# A nanobody against a haloarchaeal DUF3006 protein

## The starting interface

The starting design is a 126-residue nanobody, modelled against a DUF3006 domain-containing protein from unclassified Halobacteriales. The target sequence may represent just one domain of that protein.

Target: MVQCWLVERDYGSRNLITLVYATPDGEREHRKEIPVTAIRNGAVTVTAAKAIDETDLTAAADPDRYRQEIERLRDEHEPDDTL

Starting nanobody: QVQLQESGGGLVQAGGSLRLSCAASERSSSISTVGWFRQGPGKEREFAAAINLILEKTYYADSVKGRFTISRDNDKNTVYLQMNSLKPDDTAVYYCAAALNKGPLWPKYLDTYAYWGQGTQVTVSS

Structure prediction before any mutation:
């Protein structure tokens, strides 16, 4: 389990949100799609960070940008801060 | 390209109210969040309030919570900031800003927003 930070979102459709979590070095990521309605109704809570199994991580799409974003997020947020 | 236009600024006595409007040039499913920021004399631009149009959630800076209310008109491309119980410290240029469907998540960060209005002056006299 690795603590990963929420570095990107994409509302490609207004029905689904893609969330990207990255490792603190920015080198690995986890992408997940969540129904927007699940967030609106409180069934899913989106937090600033979460623990992710290393076997679920893949190479990050934008390592340098993600690393820089995580430096800011760790300075300004608690891991359980909600979106 | 989205163009944002603020209106509703002006001069008001302390304790008074104003309603700011932010109109988008065209409607878009590409805008996820509209935020209001303000810049007082000699100060940096700071977050005031935001509404996520997709998640239907609102966010407020501690300094305005309970006094300001952000809302939207479902029939128009317009977001409102109702400002009650105004104080001299609320004197600032108020900017609306729009975030696209992809990017940083947190409404308080300036770089979350891709488009910015020109600003409207709010002056609160004592």
């Amino acid at each position: 389990m690795v603590q990963c930070w929420l570095v990107e979102r994409d509302y490609g459709s207004r029905n689904l949100i893609t969330l990207v979590y990255a490792t603190p070095d920015g080198e690995r990521e986890h992408r997940k799609e969540i129904p927007v309605t699940a967030i609106r109704n409180g069934a899913v809570t989106v937090t600033a960070a979460k623990a992710i199994d290393e076997t679920d991580l893949t190479a990050a799409a934008d390592p340098d940008r993600y690393r820089q974003e995580i430096e800011r997020l760790r300075d300004e947020h608690e891991p359980d801060d909600t979106l | 390209q989205v163009q944002l236009q603020e209106s509703g600024g002006g001069l008001v006595q302390a304790g008074g109210s104003l309603r700011l409007s932010c109109a988008a040039s065209e409607r878009s499913s590409s805008i996820s969040t509209v935020g209001w920021f303000r810049q007082g004399p000699g100060k940096e631009r700071e977050f005031a309030a935001a509404i996520n149009l997709i998640l239907e959630k609102t966010y407020y800076a501690d300094s305005v919570k309970g006094r300001f209310t952000i809302s939207r008109d479902n029939d128009k491309n317009t977001v409102y900031l109702q400002m009650n119980s105004l104080k001299p410290d609320d004197t600032a240029v108020y900017y609306c800003a729009a975030a696209l469907n992809k990017g940083p998540l947190w409404p308080k960060y300036l770089d979350t927003y891709a488009y910015w209005g020109q600003g409207t002056q709010v002056t609160v006299s004592s």

Residues are numbered sequentially along each chain, without an antibody numbering scheme. All structures and binding outcomes described here come from computation, and none has been measured.

The nanobody's CDR3 runs along a target strand, with backbone hydrogen bonds from G103 to target R9 and from N101 to target Y11 in the adjoining loop. Its L105 lies over the strand, W106 sits against the target's C-terminal tail, and Y109 and D111 meet the helix carrying target R72 and E76. CDR1 and CDR2 gather around target Y11, and CDR2 also reaches the helix carrying target R40.

Each mutant is made from the incumbent, the leading design at that point, and is compared with it.

## The target helices and the CDR2 loop

Y109Q is predicted to be deleterious. The binder's tyrosine lies against target R72 and E76 and hydrogen-bonds to E76 and H77. Glutamine can still bond to target E76 and adds a bond to R72, but it gives up the packing and the link to H77. Polar contacts from a flexible side chain seem a poor substitute for the ring, and Y109 stays.

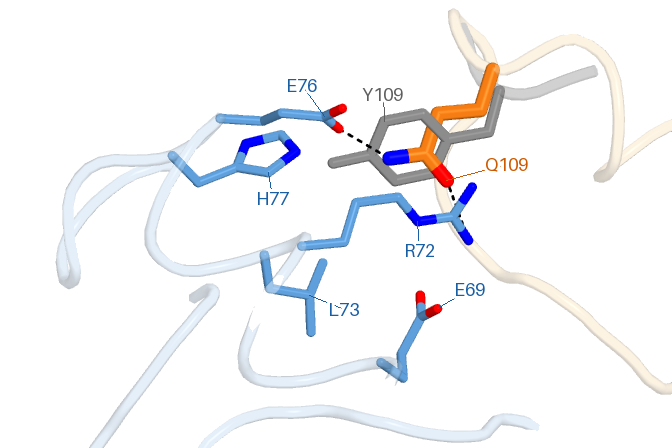
Y109Q beside target R72, E76 and H77, with the old side chain in gray, the new one in orange and target residues in blue. Throughout, dashed lines are the polar contacts of just the one model drawn; the text goes by what most predictions agree on, which may be fewer bonds.

N52D, in CDR2, is superior by the score and becomes the incumbent. Asparagine and aspartate both hydrogen-bond to target Y11, and a carboxylate may be the stronger acceptor in much the same space. That is only an inference, since the contacts show no clear gain. In fact, binder K102 loses its salt bridge to target E8, and W106 loses contact with target D81.

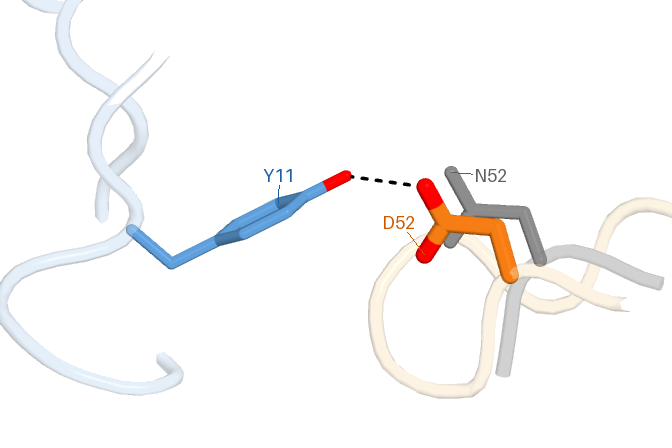
N52D next to target Y11.

Y109H comes out neutral in the prediction, so tyrosine is retained. Histidine preserves the hydrogen bonds to target E76 and H77, though not the packing against R72, L73 and E76 that tyrosine makes in the incumbent. A salt bridge between binder K108 and target E76 also goes. A smaller ring with the same polar partners appears to be enough.

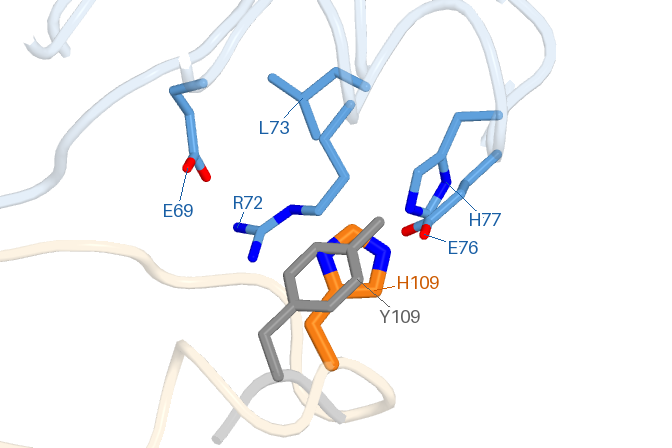
Y109H with target R72, L73, E76 and H77.

I54V is also predicted to be neutral and is not adopted. Like isoleucine, valine nestles among target Y11, R14 and V36, and its backbone still bonds to R40. Both side chains are β-branched and hydrophobic, and the extra carbon of isoleucine seems to contribute little.

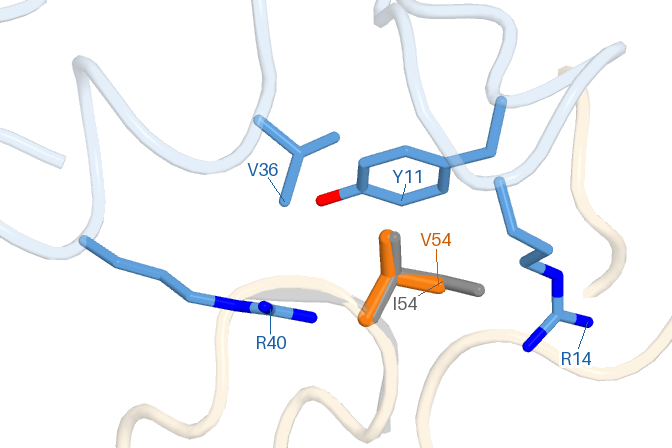
I54V among target Y11, R14, V36 and R40.

By the score, Y109V is inferior. Of the tyrosine's partners on the target helix, valine touches only R72, and the salt bridge from binder K108 to target E76 is lost too. Valine is probably too short to span this surface, and it has no polar group to compensate.

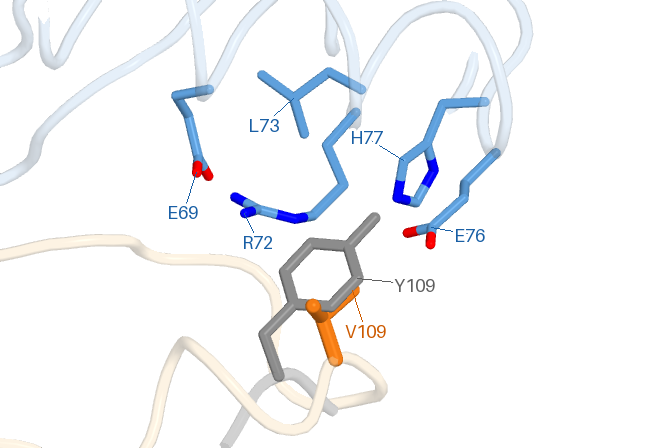
Y109V facing target R72, L73, E76 and H77.

E56Q is predicted to be beneficial, and it joins N52D in the incumbent. The binder's glutamate both rests against target R40 and forms a salt bridge with it, whereas glutamine keeps only the packing. The contacts do not explain why this helps. An exposed ion pair may be worth little, and shedding a negative charge may suit a target that is acidic overall.

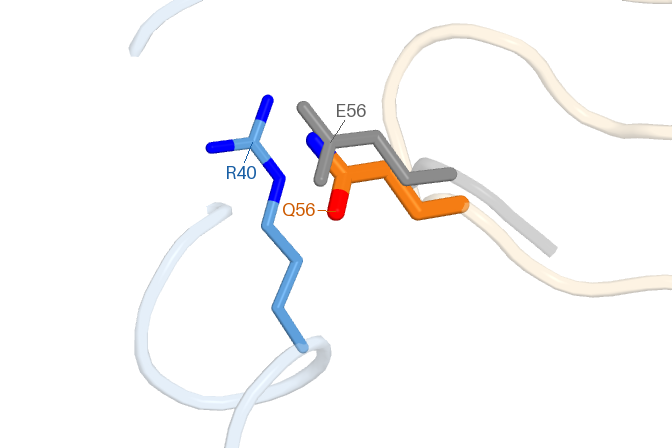
E56Q against target R40.

## The CDR3 turn on the target strand

For P104E, the prediction is deleterious. The binder's proline only grazes target V7, R9 and R65, and glutamate makes similarly faint contact with E8, R9, R65 and E69. Nearby, binder W106 loses the packing and backbone hydrogen bond it has with target L6 in the incumbent, and touches D81 and T82 instead. Proline may serve mainly to shape the loop, and it stays.

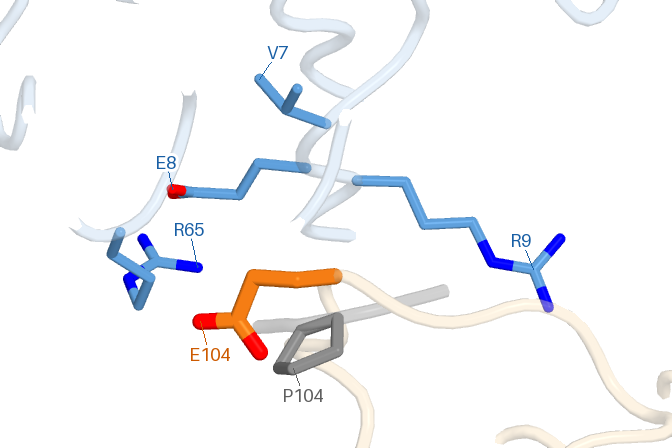
P104E near target V7, E8, R9 and R65.

G103R is likewise inferior by the score. The backbone pairing with target R9 survives, but the new side chain brings a positive charge close to target R65. Binder S32 and L100 also lose their hydrogen bonds to target R9. Repulsion and added bulk are both plausible causes, and glycine is kept.

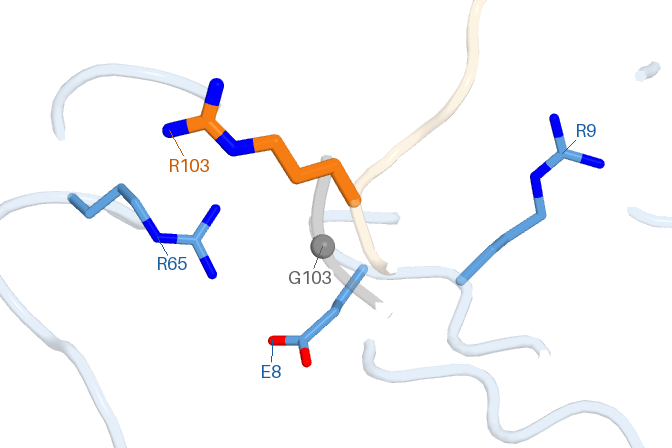
G103R with target E8, R9 and R65.

## The aromatic contacts and the surroundings of target Y11

Y109F is predicted to be neutral, leaving the incumbent unchanged. Without the hydroxyl, the hydrogen bonds to target E76 and H77 disappear, but the ring still covers R72, L73 and E76 and now touches E69. Binder K108 picks up a bond to the backbone of target E76. Histidine keeps the hydrogen bonds and phenylalanine keeps the packing, so either seems sufficient on a ring of roughly this size.

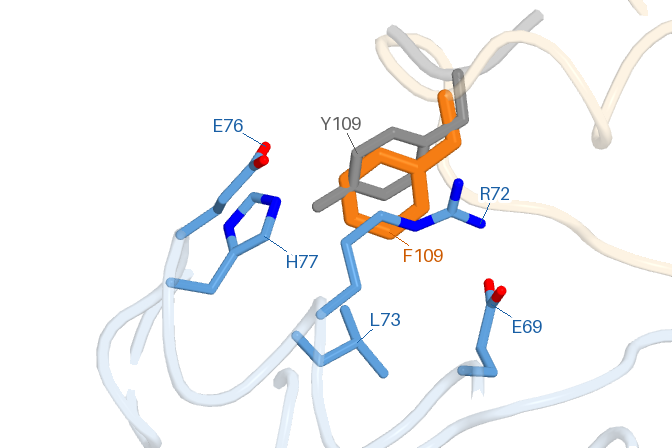
Y109F along target E69, R72, L73, E76 and H77.

D52M is predicted to be strongly deleterious. Methionine gives up the hydrogen bond to target Y11 and leans against R9 instead. Target R9 in turn loses its hydrogen bonds to binder S32 and L100 and its packing with L105. The long nonpolar chain appears to intrude on a polar network that a short aspartate or asparagine leaves room for, and D52 remains.

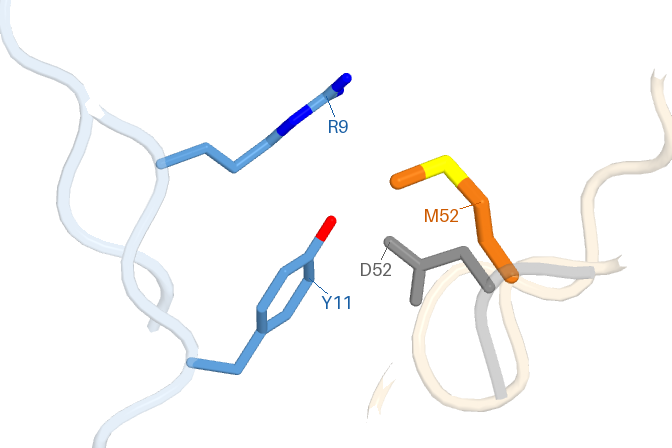
D52M with target R9 and Y11.

The score rates Y109W as inferior. Tryptophan lies against target E69, R72 and L73 and hydrogen-bonds to E76, but it lacks the tyrosine's packing with E76 and its bond to H77. With so much contact retained, the cause is not obvious. The fused ring may fit the helix less well than a single ring does.

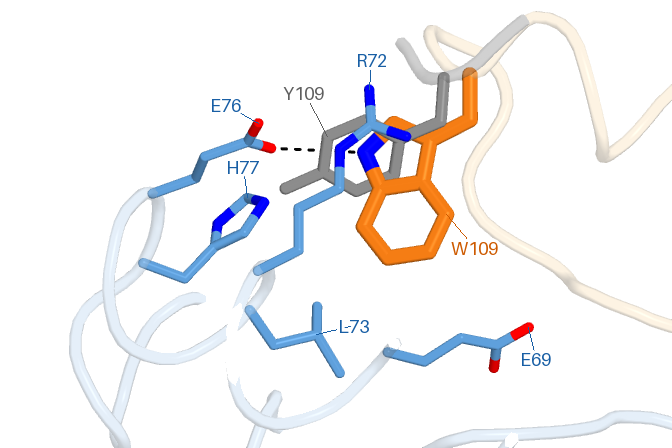
Y109W against target E69, R72, L73, E76 and H77.

Y59V, in CDR2, has a deleterious predicted effect. The binder's tyrosine rests on L83, the last residue of the target, while valine makes no lasting contact with the target at all. Binder W106 also loses its packing against target L6. Reach is probably what matters here, and the tyrosine is retained.

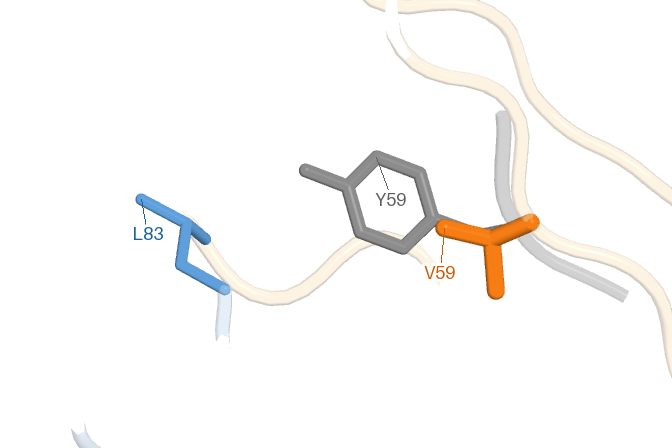
Y59V opposite target L83.

In CDR1, S32Y is inferior by the score. The incumbent's serine hydrogen-bonds to target R9 and touches Y11, and tyrosine keeps only the Y11 contact. Binder N101 gains bonds to target R9 and D10, but W106 loses its hold on target L6. The large ring seems to rearrange CDR3 at a net cost.

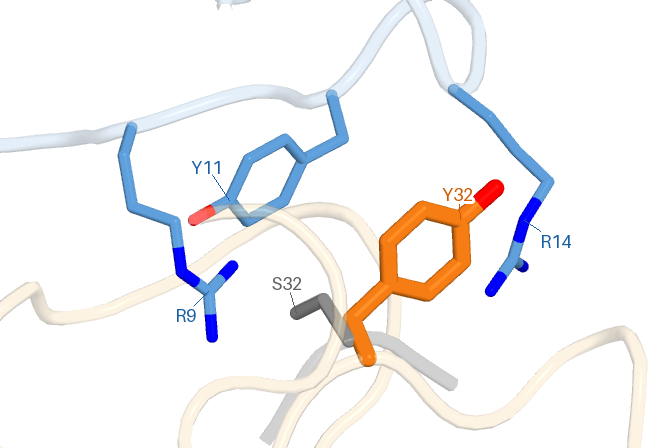
S32Y among target R9, Y11 and R14.

## Around target R9 and R14

L105E is predicted to be severely deleterious. The binder's leucine covers the target strand from L6 to R9 and touches L83, whereas glutamate is left with just a backbone bond to R9. Hydrogen bonds from binder S32 and L100 to target R9, and from W106 to target L6, are lost as well. The likely problem is a carboxylate placed in a partly nonpolar site close to target E8.

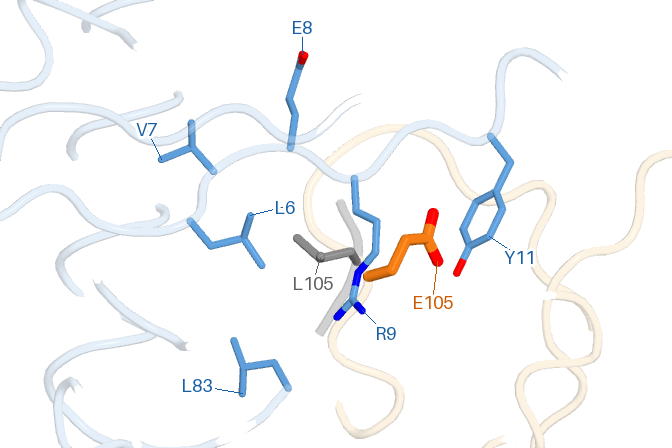
L105E over target L6, V7, E8 and R9, with Y11 and L83.

S32M is inferior by the score, so serine stays. As with tyrosine, contact with target Y11 persists while the hydrogen bond to R9 goes, and binder W106 again lets go of target L6. Binder L55 also loses contact with target Y11. Together, the two substitutions suggest that this position needs a small polar side chain.

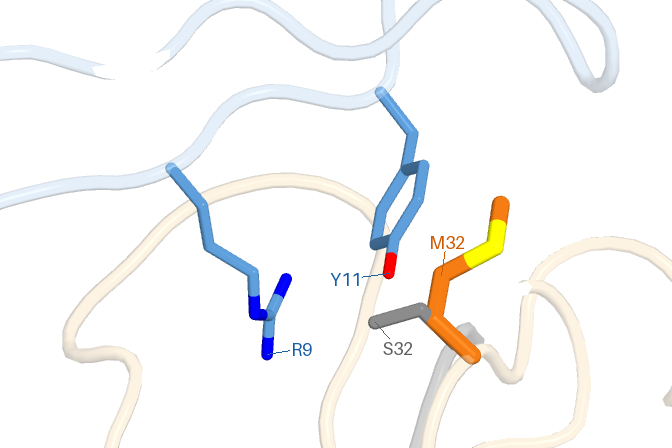
S32M beside target R9 and Y11.

The prediction for L100A is neutral, and it is not carried forward. The binder's leucine engages target R9 through a backbone hydrogen bond, and with alanine the position only brushes R9. Neither the leucine side chain nor this particular bond appears essential.

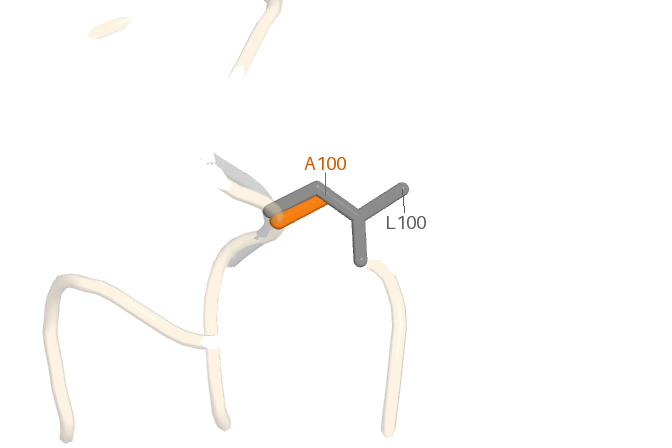
L100A, with no target residue near enough to be drawn.

I31F makes no appreciable difference to the score. Isoleucine and phenylalanine both have only glancing contact with target R14, so the ring seems to find no new surface at this edge of CDR1. The incumbent keeps isoleucine.

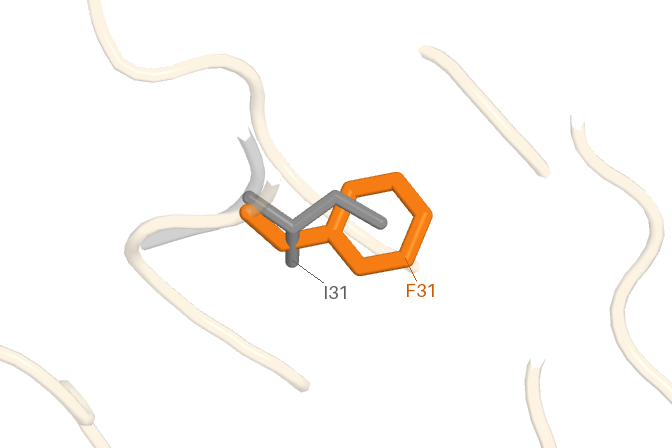
I31F, shown without target residues because none lies close enough.

L105A is predicted to be beneficial and becomes the incumbent. Alanine keeps the leucine's contacts with target L6 and R9 while giving up V7, E8 and L83. Elsewhere, binder K57 bonds to the backbone of target L83, N101 gains a backbone bond to target R9, and W106 touches target T82. The smaller side chain may let its neighbours settle closer. This also suggests that glutamate's penalty comes more from its charge than from the loss of leucine's packing.

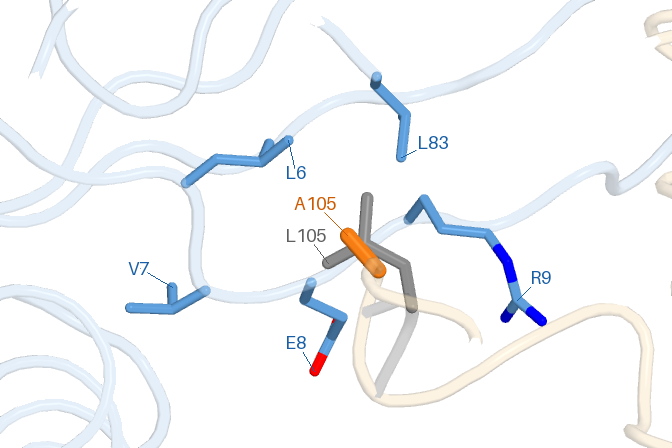
L105A over target L6, V7, E8, R9 and L83.

## The resulting complex

The best design of the run is N52D/E56Q/L105A. It is far superior to the starting nanobody by the score, and its interface is predicted with confidence.

Final nanobody: QVQLQESGGGLVQAGGSLRLSCAASERSSSISTVGWFRQGPGKEREFAAAIDLILQKTYYADSVKGRFTISRDNDKNTVYLQMNSLKPDDTAVYYCAAALNKGPAWPKYLDTYAYWGQGTQVTVSS

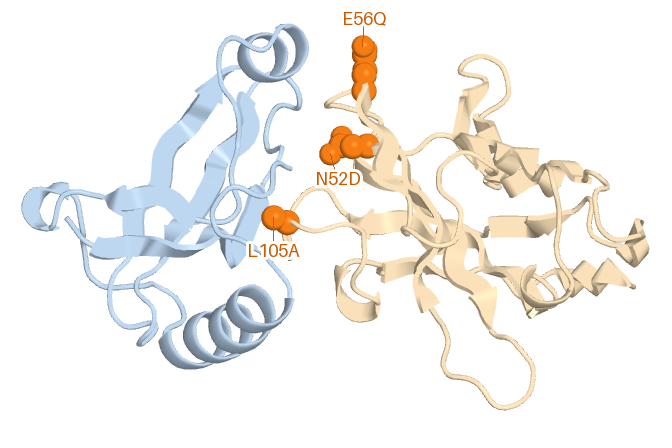
The whole final complex, with the target in pale blue, the binder in pale orange and the side chains that differ from the start as orange spheres.

## What this target wants

The predictions favor a binder that follows the target's backbone around R9 and Y11 without crowding it. In CDR3, that means backbone pairing through N101 and G103, proline at 104, and a small nonpolar side chain at 105. Beside them, binder positions 32 and 52 do best with short polar residues: serine to bond with target R9 and aspartate to bond with target Y11.

Larger side chains belong on the flanks. Binder Y59 reaches target L83, and W106 lies against the same tail, although W106 itself is never substituted. On the helix carrying target R72 and E76, binder position 109 favors a single aromatic ring, whether tyrosine, phenylalanine or histidine. Isoleucine and valine serve equally at 54, neutral glutamine is preferred to glutamate at 56, and positions 31 and 100 tolerate the changes tried.

The predictions argue against bulk at binder positions 32 and 52, arginine at 103, glutamate at 104 or 105, a short side chain at 59, and glutamine, valine or tryptophan at 109. The heaviest predicted penalties come from methionine at 52 and glutamate at 105, both of which disturb the network around target R9.